# Side-chain swaps in a minibinder against an Fe2OG dioxygenase domain

The starting design is a 91-residue, four-helix minibinder against an Fe2OG dioxygenase domain-containing protein from Xanthomonadaceae.

Starting design: GKEEFNELLHLYGVESEESVNPEEPVQGLMYLVGEIVKEHEATATQEFYDEIHDTWFQYLADQDEVDQEDKEAVAAVFQKYWDKFEEIGAQ

Target: MVPTRELLVDGLCLKVFDGHLESVSAHFEALSKAAFTRTEVARPETVGYKHWVTEVRLDALVRQPIYELSHRAAQSFAQPGETFRPYRAYTNVASYGDMLFTHTDCLPGMGDLTALWYICDEWDIEWGGETVFYDQQGELAAAVRPRPGRLAVFDGAILHAGRPPNRICYKPRYTFAIKFERVAQ

Modelled complex:
């Protein structure tokens, strides 16, 4: 898999891949039927501002093309003798009015990766809803806009937030995430 | 294929094969709002859009105030806002 974008945030890698998920419409349709709970929290101090989540079954996931693509993309971050193992998968849905705060997915140096899929049938640039990545000075280092079947894979130590779509967007912003731990062999 | 789609339903823990699950707190309400906006698109005023946006914001705020493990309380918030959106759509 060849990324359409690749960049560093404080020396930590972020890659974007496009055009690999042929089944994005089927994923979008299935998610439109899923039950979401308002239990996701970005950080402990933001517990007053939850957002919607549904857990993804890891035992089912590892059999799916979306997992194979995610793992292949994650493996491009591996040094010789390394691989990645999933430990959590989930989907968030965001709408106008949600508060999505900045966070990291792992401690610095752990080398965990997040694979983030944008599951939509279309996304107008005016709807916003970008995932934003910050450097250690708090400056915006990158933004990744939603596109049907787009994949972003990034080091979990990068400070980031998924921004909600603005008030003219009446479509759900689904982000399907797989958390990978780095495993030495 | 149908088997492949059923596997995606299983992946996401889906219990209903409806095109949208109207009883889900976020999915059903988003569907209702989308249909109301579509039906009013040609005649809607700024006041109509302001009411939709404020009501949706209030829905999220009320859901943040209830214990999400209390399914009855979650459902009561959902039903309150379903009824509010239906009133908006009937105007």
């Amino acid at each position: 898999m060849v990324p359409t974008r690749e960049l560093l945030v404080d020396g930590l890698c972020l890659k974007v891949f496009d055009g690999h998920l042929e089944s994005v419409s089927a994923h979008f349709e299935a998610l439109s039927k899923a039950a979401f709970t308002r239990t996701e929290v970005a950080r402990p101090e933001t517990v007053g501002y939850k957002h919607w989540v549904t857990e993804v079954r890891l035992d089912a996931l590892v059999r799916q093309p979306i997992y194979e693509l995610s793992h292949r993309a994650a493996q491009s971050f591996a040094q010789p003798g390394e691989t990645f193992r999933p430990y959590r998968a989930y989907t968030n849905v965001a709408s106008y009015g949600d508060m999505l705060f900045t966070h990291t997915d792992c401690l610095p140096g752990m080398g965990d990766l997040t694979a983030l899929w944008y599951i939509c049938d279309e996304w107008d640039i005016e709807w916003g809803g970008e995932t934003v990545f910050y450097d250690q000075q708090g400056e915006l280092a990158a933004a990744v806009r939603p596109r049907p079947g787009r994949l972003a894979v990034f080091d979990g130590a990068i400070l980031h937030a998924g921004r909600p779509p603005n008030r003219i967007c009446y479509k759900p912003r689904y982000t399907f995430a797989i958390k990978f731990e780095r495993v030495a062999q | 294929g149908k088997e492949e789609f059923n596997e995606l339903l299983h992946l996401y823990g889906v219990e209903s094969e409806e095109s949208v699950n109207p009883e889900e707190p976020v999915q059903g309400l988003m569907y209702l709002v989308g249909e109301i906006v579509k039906e009013h698109e040609a005649t809607a005023t700024q006041e109509f859009y302001d009411e939709i946006h404020d009501t949706w914001f209030q829905y999220l705020a009320d859901q943040d105030e209830v214990d999400q493990e209390d399914k009855e309380a979650v459902a009561a918030v959902f039903q309150k806002y379903w009824d509010k959106f239906e009133e908006i759509g009937a105007q």

Binder helix 1 lies against a largely helical patch, where its Y12 hydrogen-bonds to target H27. Helix 2 runs past target F36, P172 and Y170. Helix 3 covers target W52 and the S95–D98 loop, and its D64 forms a salt bridge with target R38.

Every structure and verdict here comes from computation, not from measurement. Each mutant is built on and compared with the reference, meaning the best design so far.

## F57A + D64E

Predicted affinity falls with F57A + D64E. Alanine gives up the contact that binder F57 makes with target G97. Glutamate keeps the negative charge, yet loses both the salt bridge to target R38 and a hydrogen bond to the target K50 backbone. Either swap could be responsible, and the starting design remains the reference.

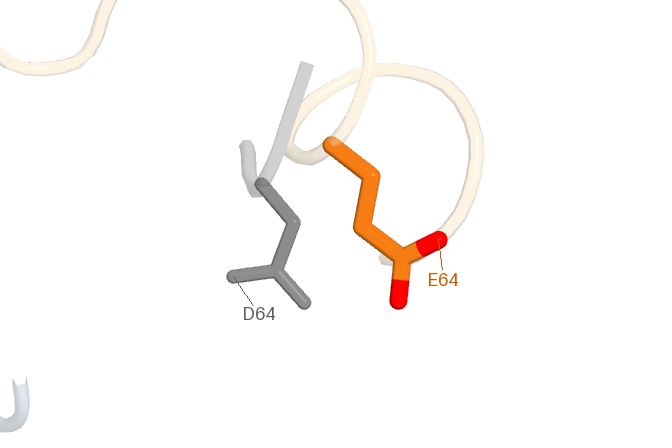
D64E, with the old binder laid onto the new pose and no target residue near enough to draw; close-ups show old side chains in gray, new ones in orange and target residues in blue. In every panel, a dashed line is a polar contact in that particular model; the text goes by what most predictions agree on, which may be fewer bonds.

## Y49F + D64P

Y49F + D64P brings a large predicted loss and is dropped. Binder position 49 only grazes target Y170 with either ring, while proline loses the bonds D64 makes to target R38 and K50. Lacking a backbone NH, proline may also disturb helix 3.

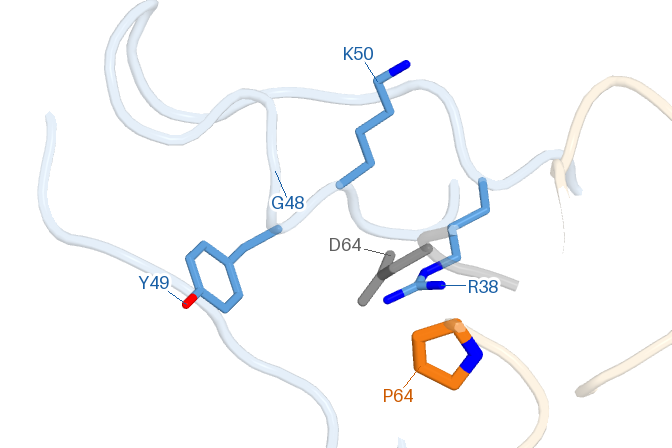
D64P with target R38, G48, Y49 and K50.

## Y31F + Y59F

The Y31F + Y59F mutant outperforms the reference in silico and replaces it. On helix 2, binder Y31 has no stable partner, whereas F31 rests against target F28 and P172. Position 59 touches target W52 before and after. Shedding a hydroxyl may suit ring 31 to its nonpolar neighbors, although neither swap is tested alone.

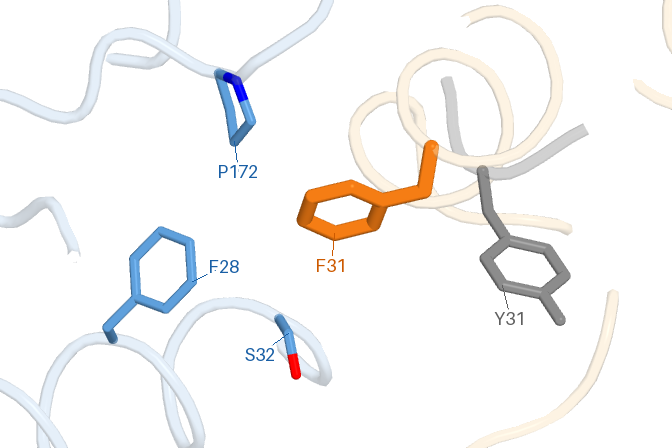
Y31F with target F28, S32 and P172.

## P25T + Q27S

P25T + Q27S is predicted to boost binding, and both swaps carry forward. Binder loop position 25 still just brushes target A34. On helix 2, Q27 hydrogen-bonds to the backbone of target L31, S32 and A34; the shorter serine bonds to target Y174 instead and stays against S32. Elsewhere, binder E17 gains a salt bridge to target K33. A small polar residue may let the helix settle better, but the credit belongs to the pair.

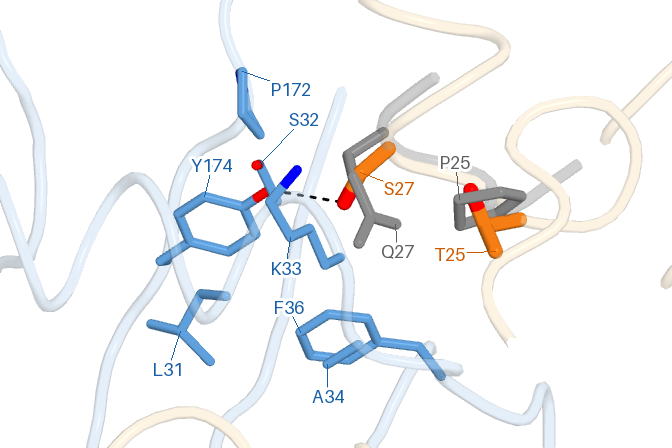
Q27S and P25T with target residues including S32, A34 and Y174.

## F31N + Q63M

Predicted affinity holds about level with F31N + Q63M, so the reference stands. Asparagine loses the ring's contacts with target F28, S32 and P172, while methionine, like glutamine, leans on target W52. Unless methionine compensates, the binder's F31 contacts matter less than the earlier gain suggests.

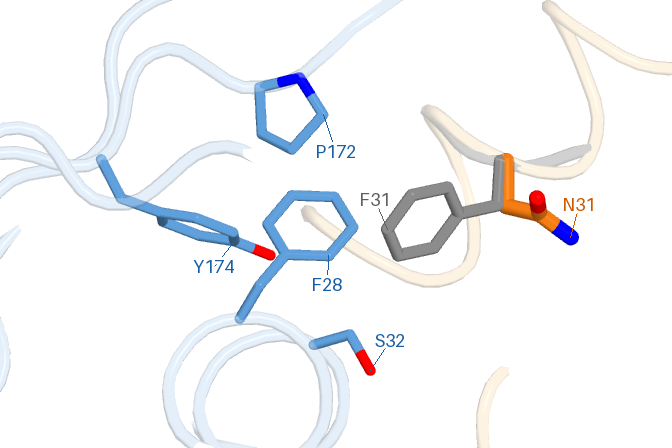
F31N with target F28, S32, P172 and Y174.

## V33Y + D64Y

The V33Y + D64Y mutant is predicted to bind worse and is set aside. Binder position 33 keeps its contact with target Y170. Tyrosine at 64 lies against target R38 but cannot form the salt bridge, and binder L60 loses touch with target W52. The missing charge pair is a plausible cause.

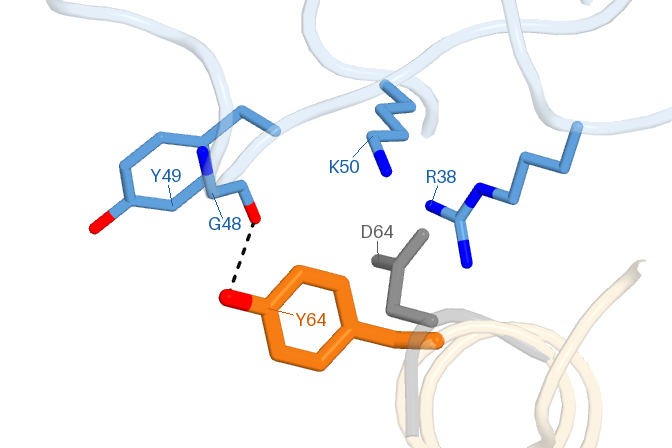
D64Y with target R38, G48, Y49 and K50.

## V14W + S27V

V14W + S27V underperforms in silico, leaving the reference unchanged. In the binder loop, tryptophan still meets target K33 but no longer A34. Valine at 27 touches target S32, F36 and Y174, yet has no hydroxyl to bond with Y174. Nonpolar contact may be a poor substitute for that bond, though the bulky tryptophan could also contribute.

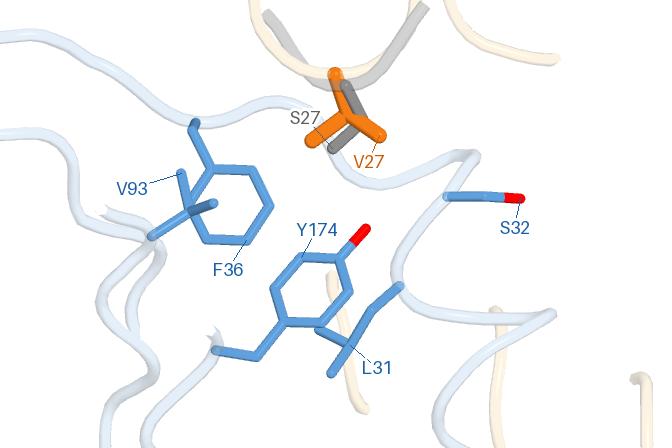
S27V with target L31, S32, F36, V93 and Y174.

## T25S + F59L

Little changes in predicted binding with T25S + F59L, and neither swap is kept. Serine loses a glancing contact with target A34, and leucine makes no lasting contact with target W52. An aromatic ring at binder position 59 therefore looks dispensable.

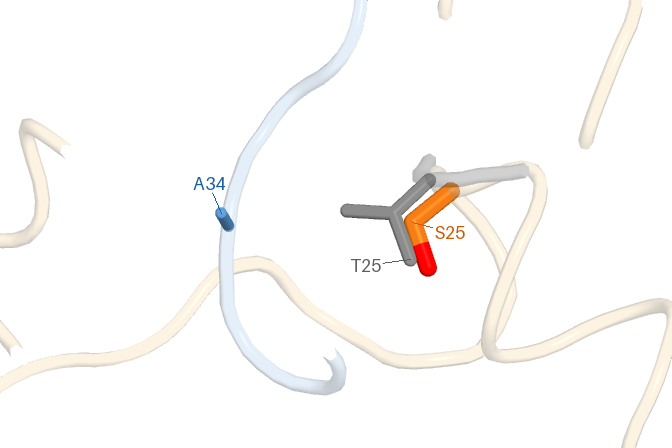
T25S with target A34.

## F5Y + V20T

F5Y + V20T roughly ties the reference in silico and is not adopted. On helix 1, tyrosine stays against target E29 and A30 but leaves A26. Threonine, similar in shape to valine, preserves the binder loop's contact with target K33. Both sites seem to tolerate a hydroxyl.

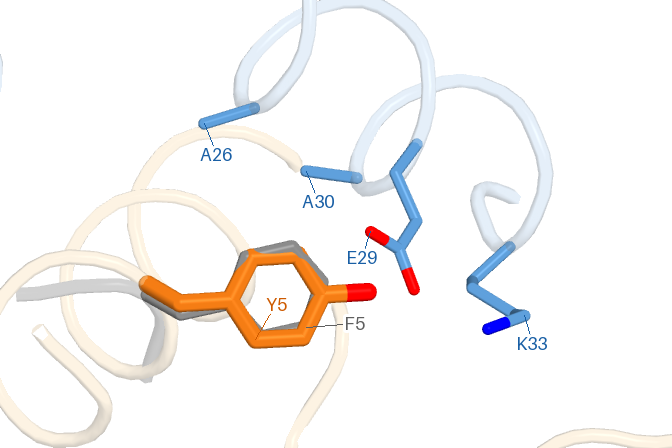
F5Y with target A26, E29, A30 and K33.

## L8V + G34K

With L8V + G34K there is no clear predicted gain or loss, and the reference stays. Valine keeps target H27 and trades target A26 for A30. Lysine reaches from helix 2 to target Y170 and K171, where glycine hardly makes contact. Binder E17 meanwhile loses its salt bridge to target K33, so the changes may cancel.

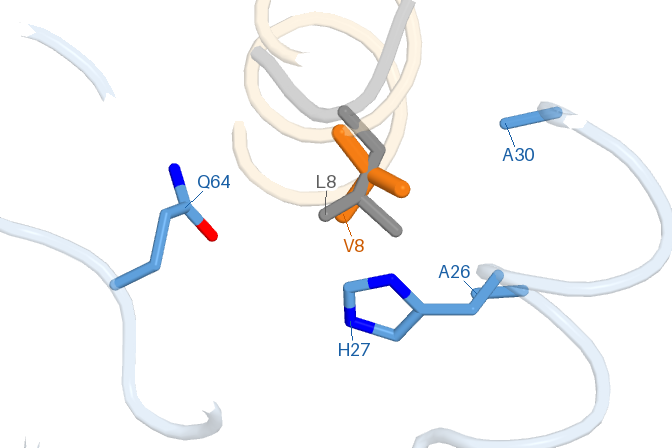
L8V with target A26, H27, A30 and Q64.

## D83A + A90E

D83A + A90E leaves predicted affinity about where it is and is not retained. Both positions sit on binder helix 4, and neither engages the target steadily before or after, which fits the neutral result.

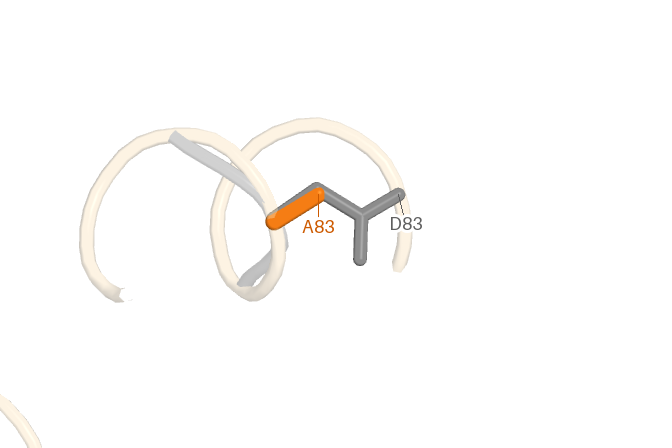
D83A, with no target residue close enough to draw.

## F5L + T25N

The F5L + T25N mutant is predicted to bind about as well as the reference, which stays. Leucine keeps target E29 and A30, and binder E4 picks up the contact with target A26. Asparagine adds a hydrogen bond to the target A34 backbone. Such a bond may gain little when it merely replaces bonds to water.

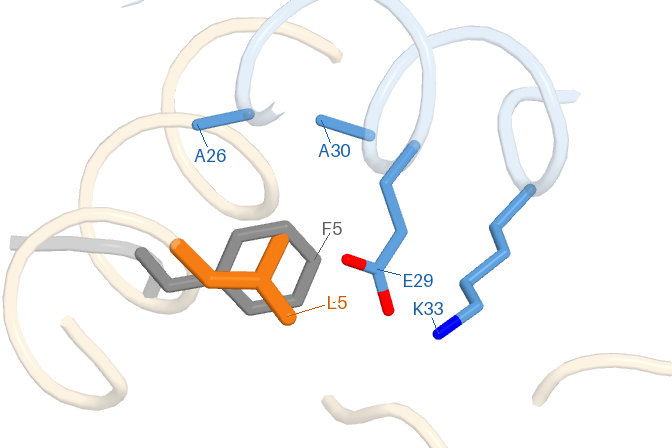
F5L with target A26, E29, A30 and K33.

## V26W + Q63Y

V26W + Q63Y is essentially neutral in silico and goes no further. Tryptophan keeps target W52, leaves F36 and spreads over V93, A94, S95 and P172. Tyrosine meets target R38 as well as W52. Binder M30, however, loses target S95 and P172, so the larger side chain may partly take over surface that is already covered.

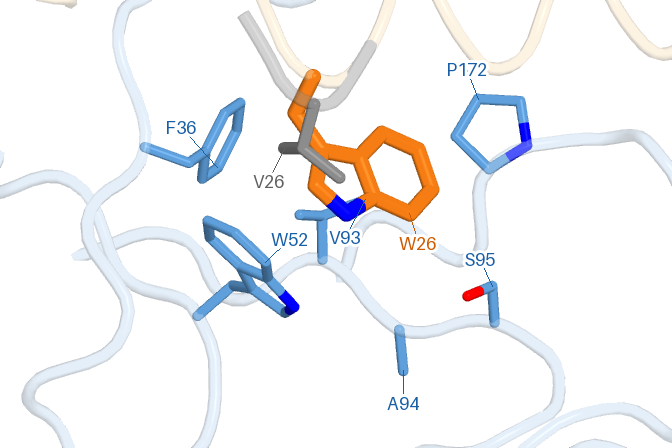
V26W with target F36, W52, V93, A94, S95 and P172.

## I52V + H53D

Predicted binding hardly moves with I52V + H53D, so the reference holds. Binder position 52 remains at the fringe of the interface. Binder H53 hydrogen-bonds to target Y170 and the R167 backbone; aspartate instead bonds to target Y96 and forms a salt bridge with R167. One polar arrangement apparently stands in for the other.

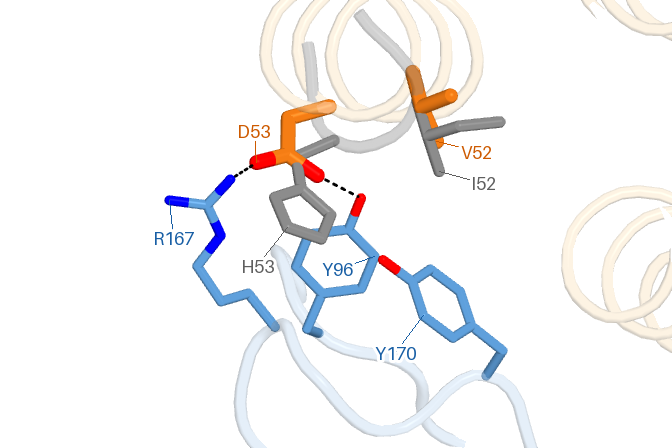
H53D and I52V with target Y96, R167 and Y170.

## F5Y + E17L

F5Y + E17L performs on a par with the reference in silico and is left behind. Tyrosine again loses target A26. Leucine stays against target K33, giving up the salt bridge but also removing a negative charge near target E29. Lost attraction and relieved repulsion may balance.

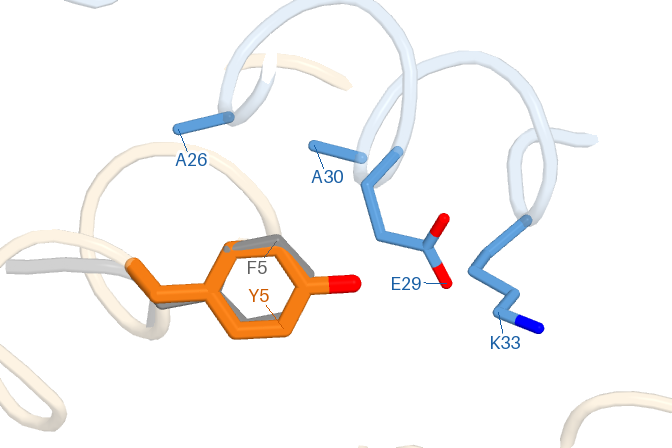
F5Y beside target A26, E29, A30 and K33.

## F59Y + D64L

Predicted affinity falls sharply with F59Y + D64L, and the mutant is discarded. Tyrosine only skims target W52, and leucine touches target R38 without pairing with its charge. Along helix 3, binder H53 loses target Y96 and binder L60 loses target W52. Every mutant that replaces binder D64 loses the salt bridge and underperforms, which implicates that position, although each carries a second swap.

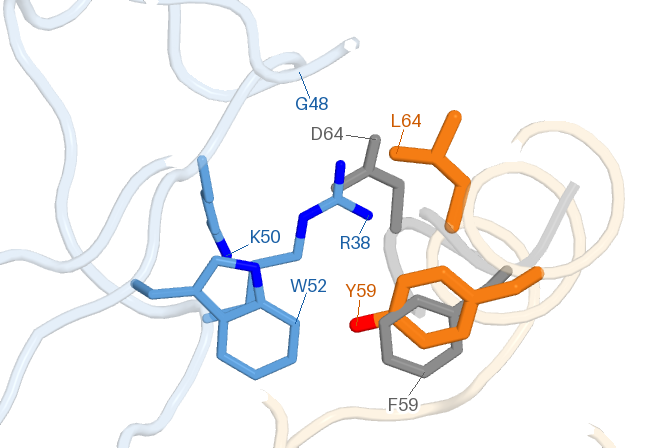
D64L and F59Y with target R38, G48, K50 and W52.

## The final reference

The best design in the series carries Y31F + Y59F and P25T + Q27S. It is predicted to bind far better than the start, with a confidently modelled interface.

Final design: GKEEFNELLHLYGVESEESVNPEETVSGLMFLVGEIVKEHEATATQEFYDEIHDTWFQFLADQDEVDQEDKEAVAAVFQKYWDKFEEIGAQ

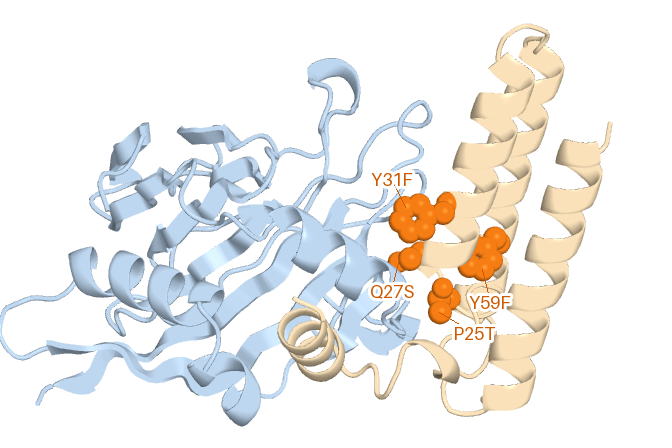
The whole final complex, with the target pale blue, the binder pale orange and side chains that differ from the start as orange spheres.

## What this target wants

The predictions favor aspartate at binder position 64, paired with target R38, and a small polar residue at 27, where serine bonds to target Y174. They favor phenylalanine over tyrosine at 31 and 59 as a pair, though neither ring appears essential. All these preferences are inferred from double swaps.

The modelled interface also rests on binder residues that are never varied: nonpolar L11 against target V56 and L61, and L60 against target W52, plus the hydrogen-bonding aromatics Y12 at target H27 and W56 at target S95 and Y96. Binder position 53 accepts histidine or aspartate, and positions 5 and 25 tolerate several side chains.

The predictions argue against replacing binder D64, even with glutamate, and against combining valine at 27 with tryptophan at 14. Extra bulk at binder positions 26, 34 and 63 adds contacts but brings no predicted gain in the mutants tried.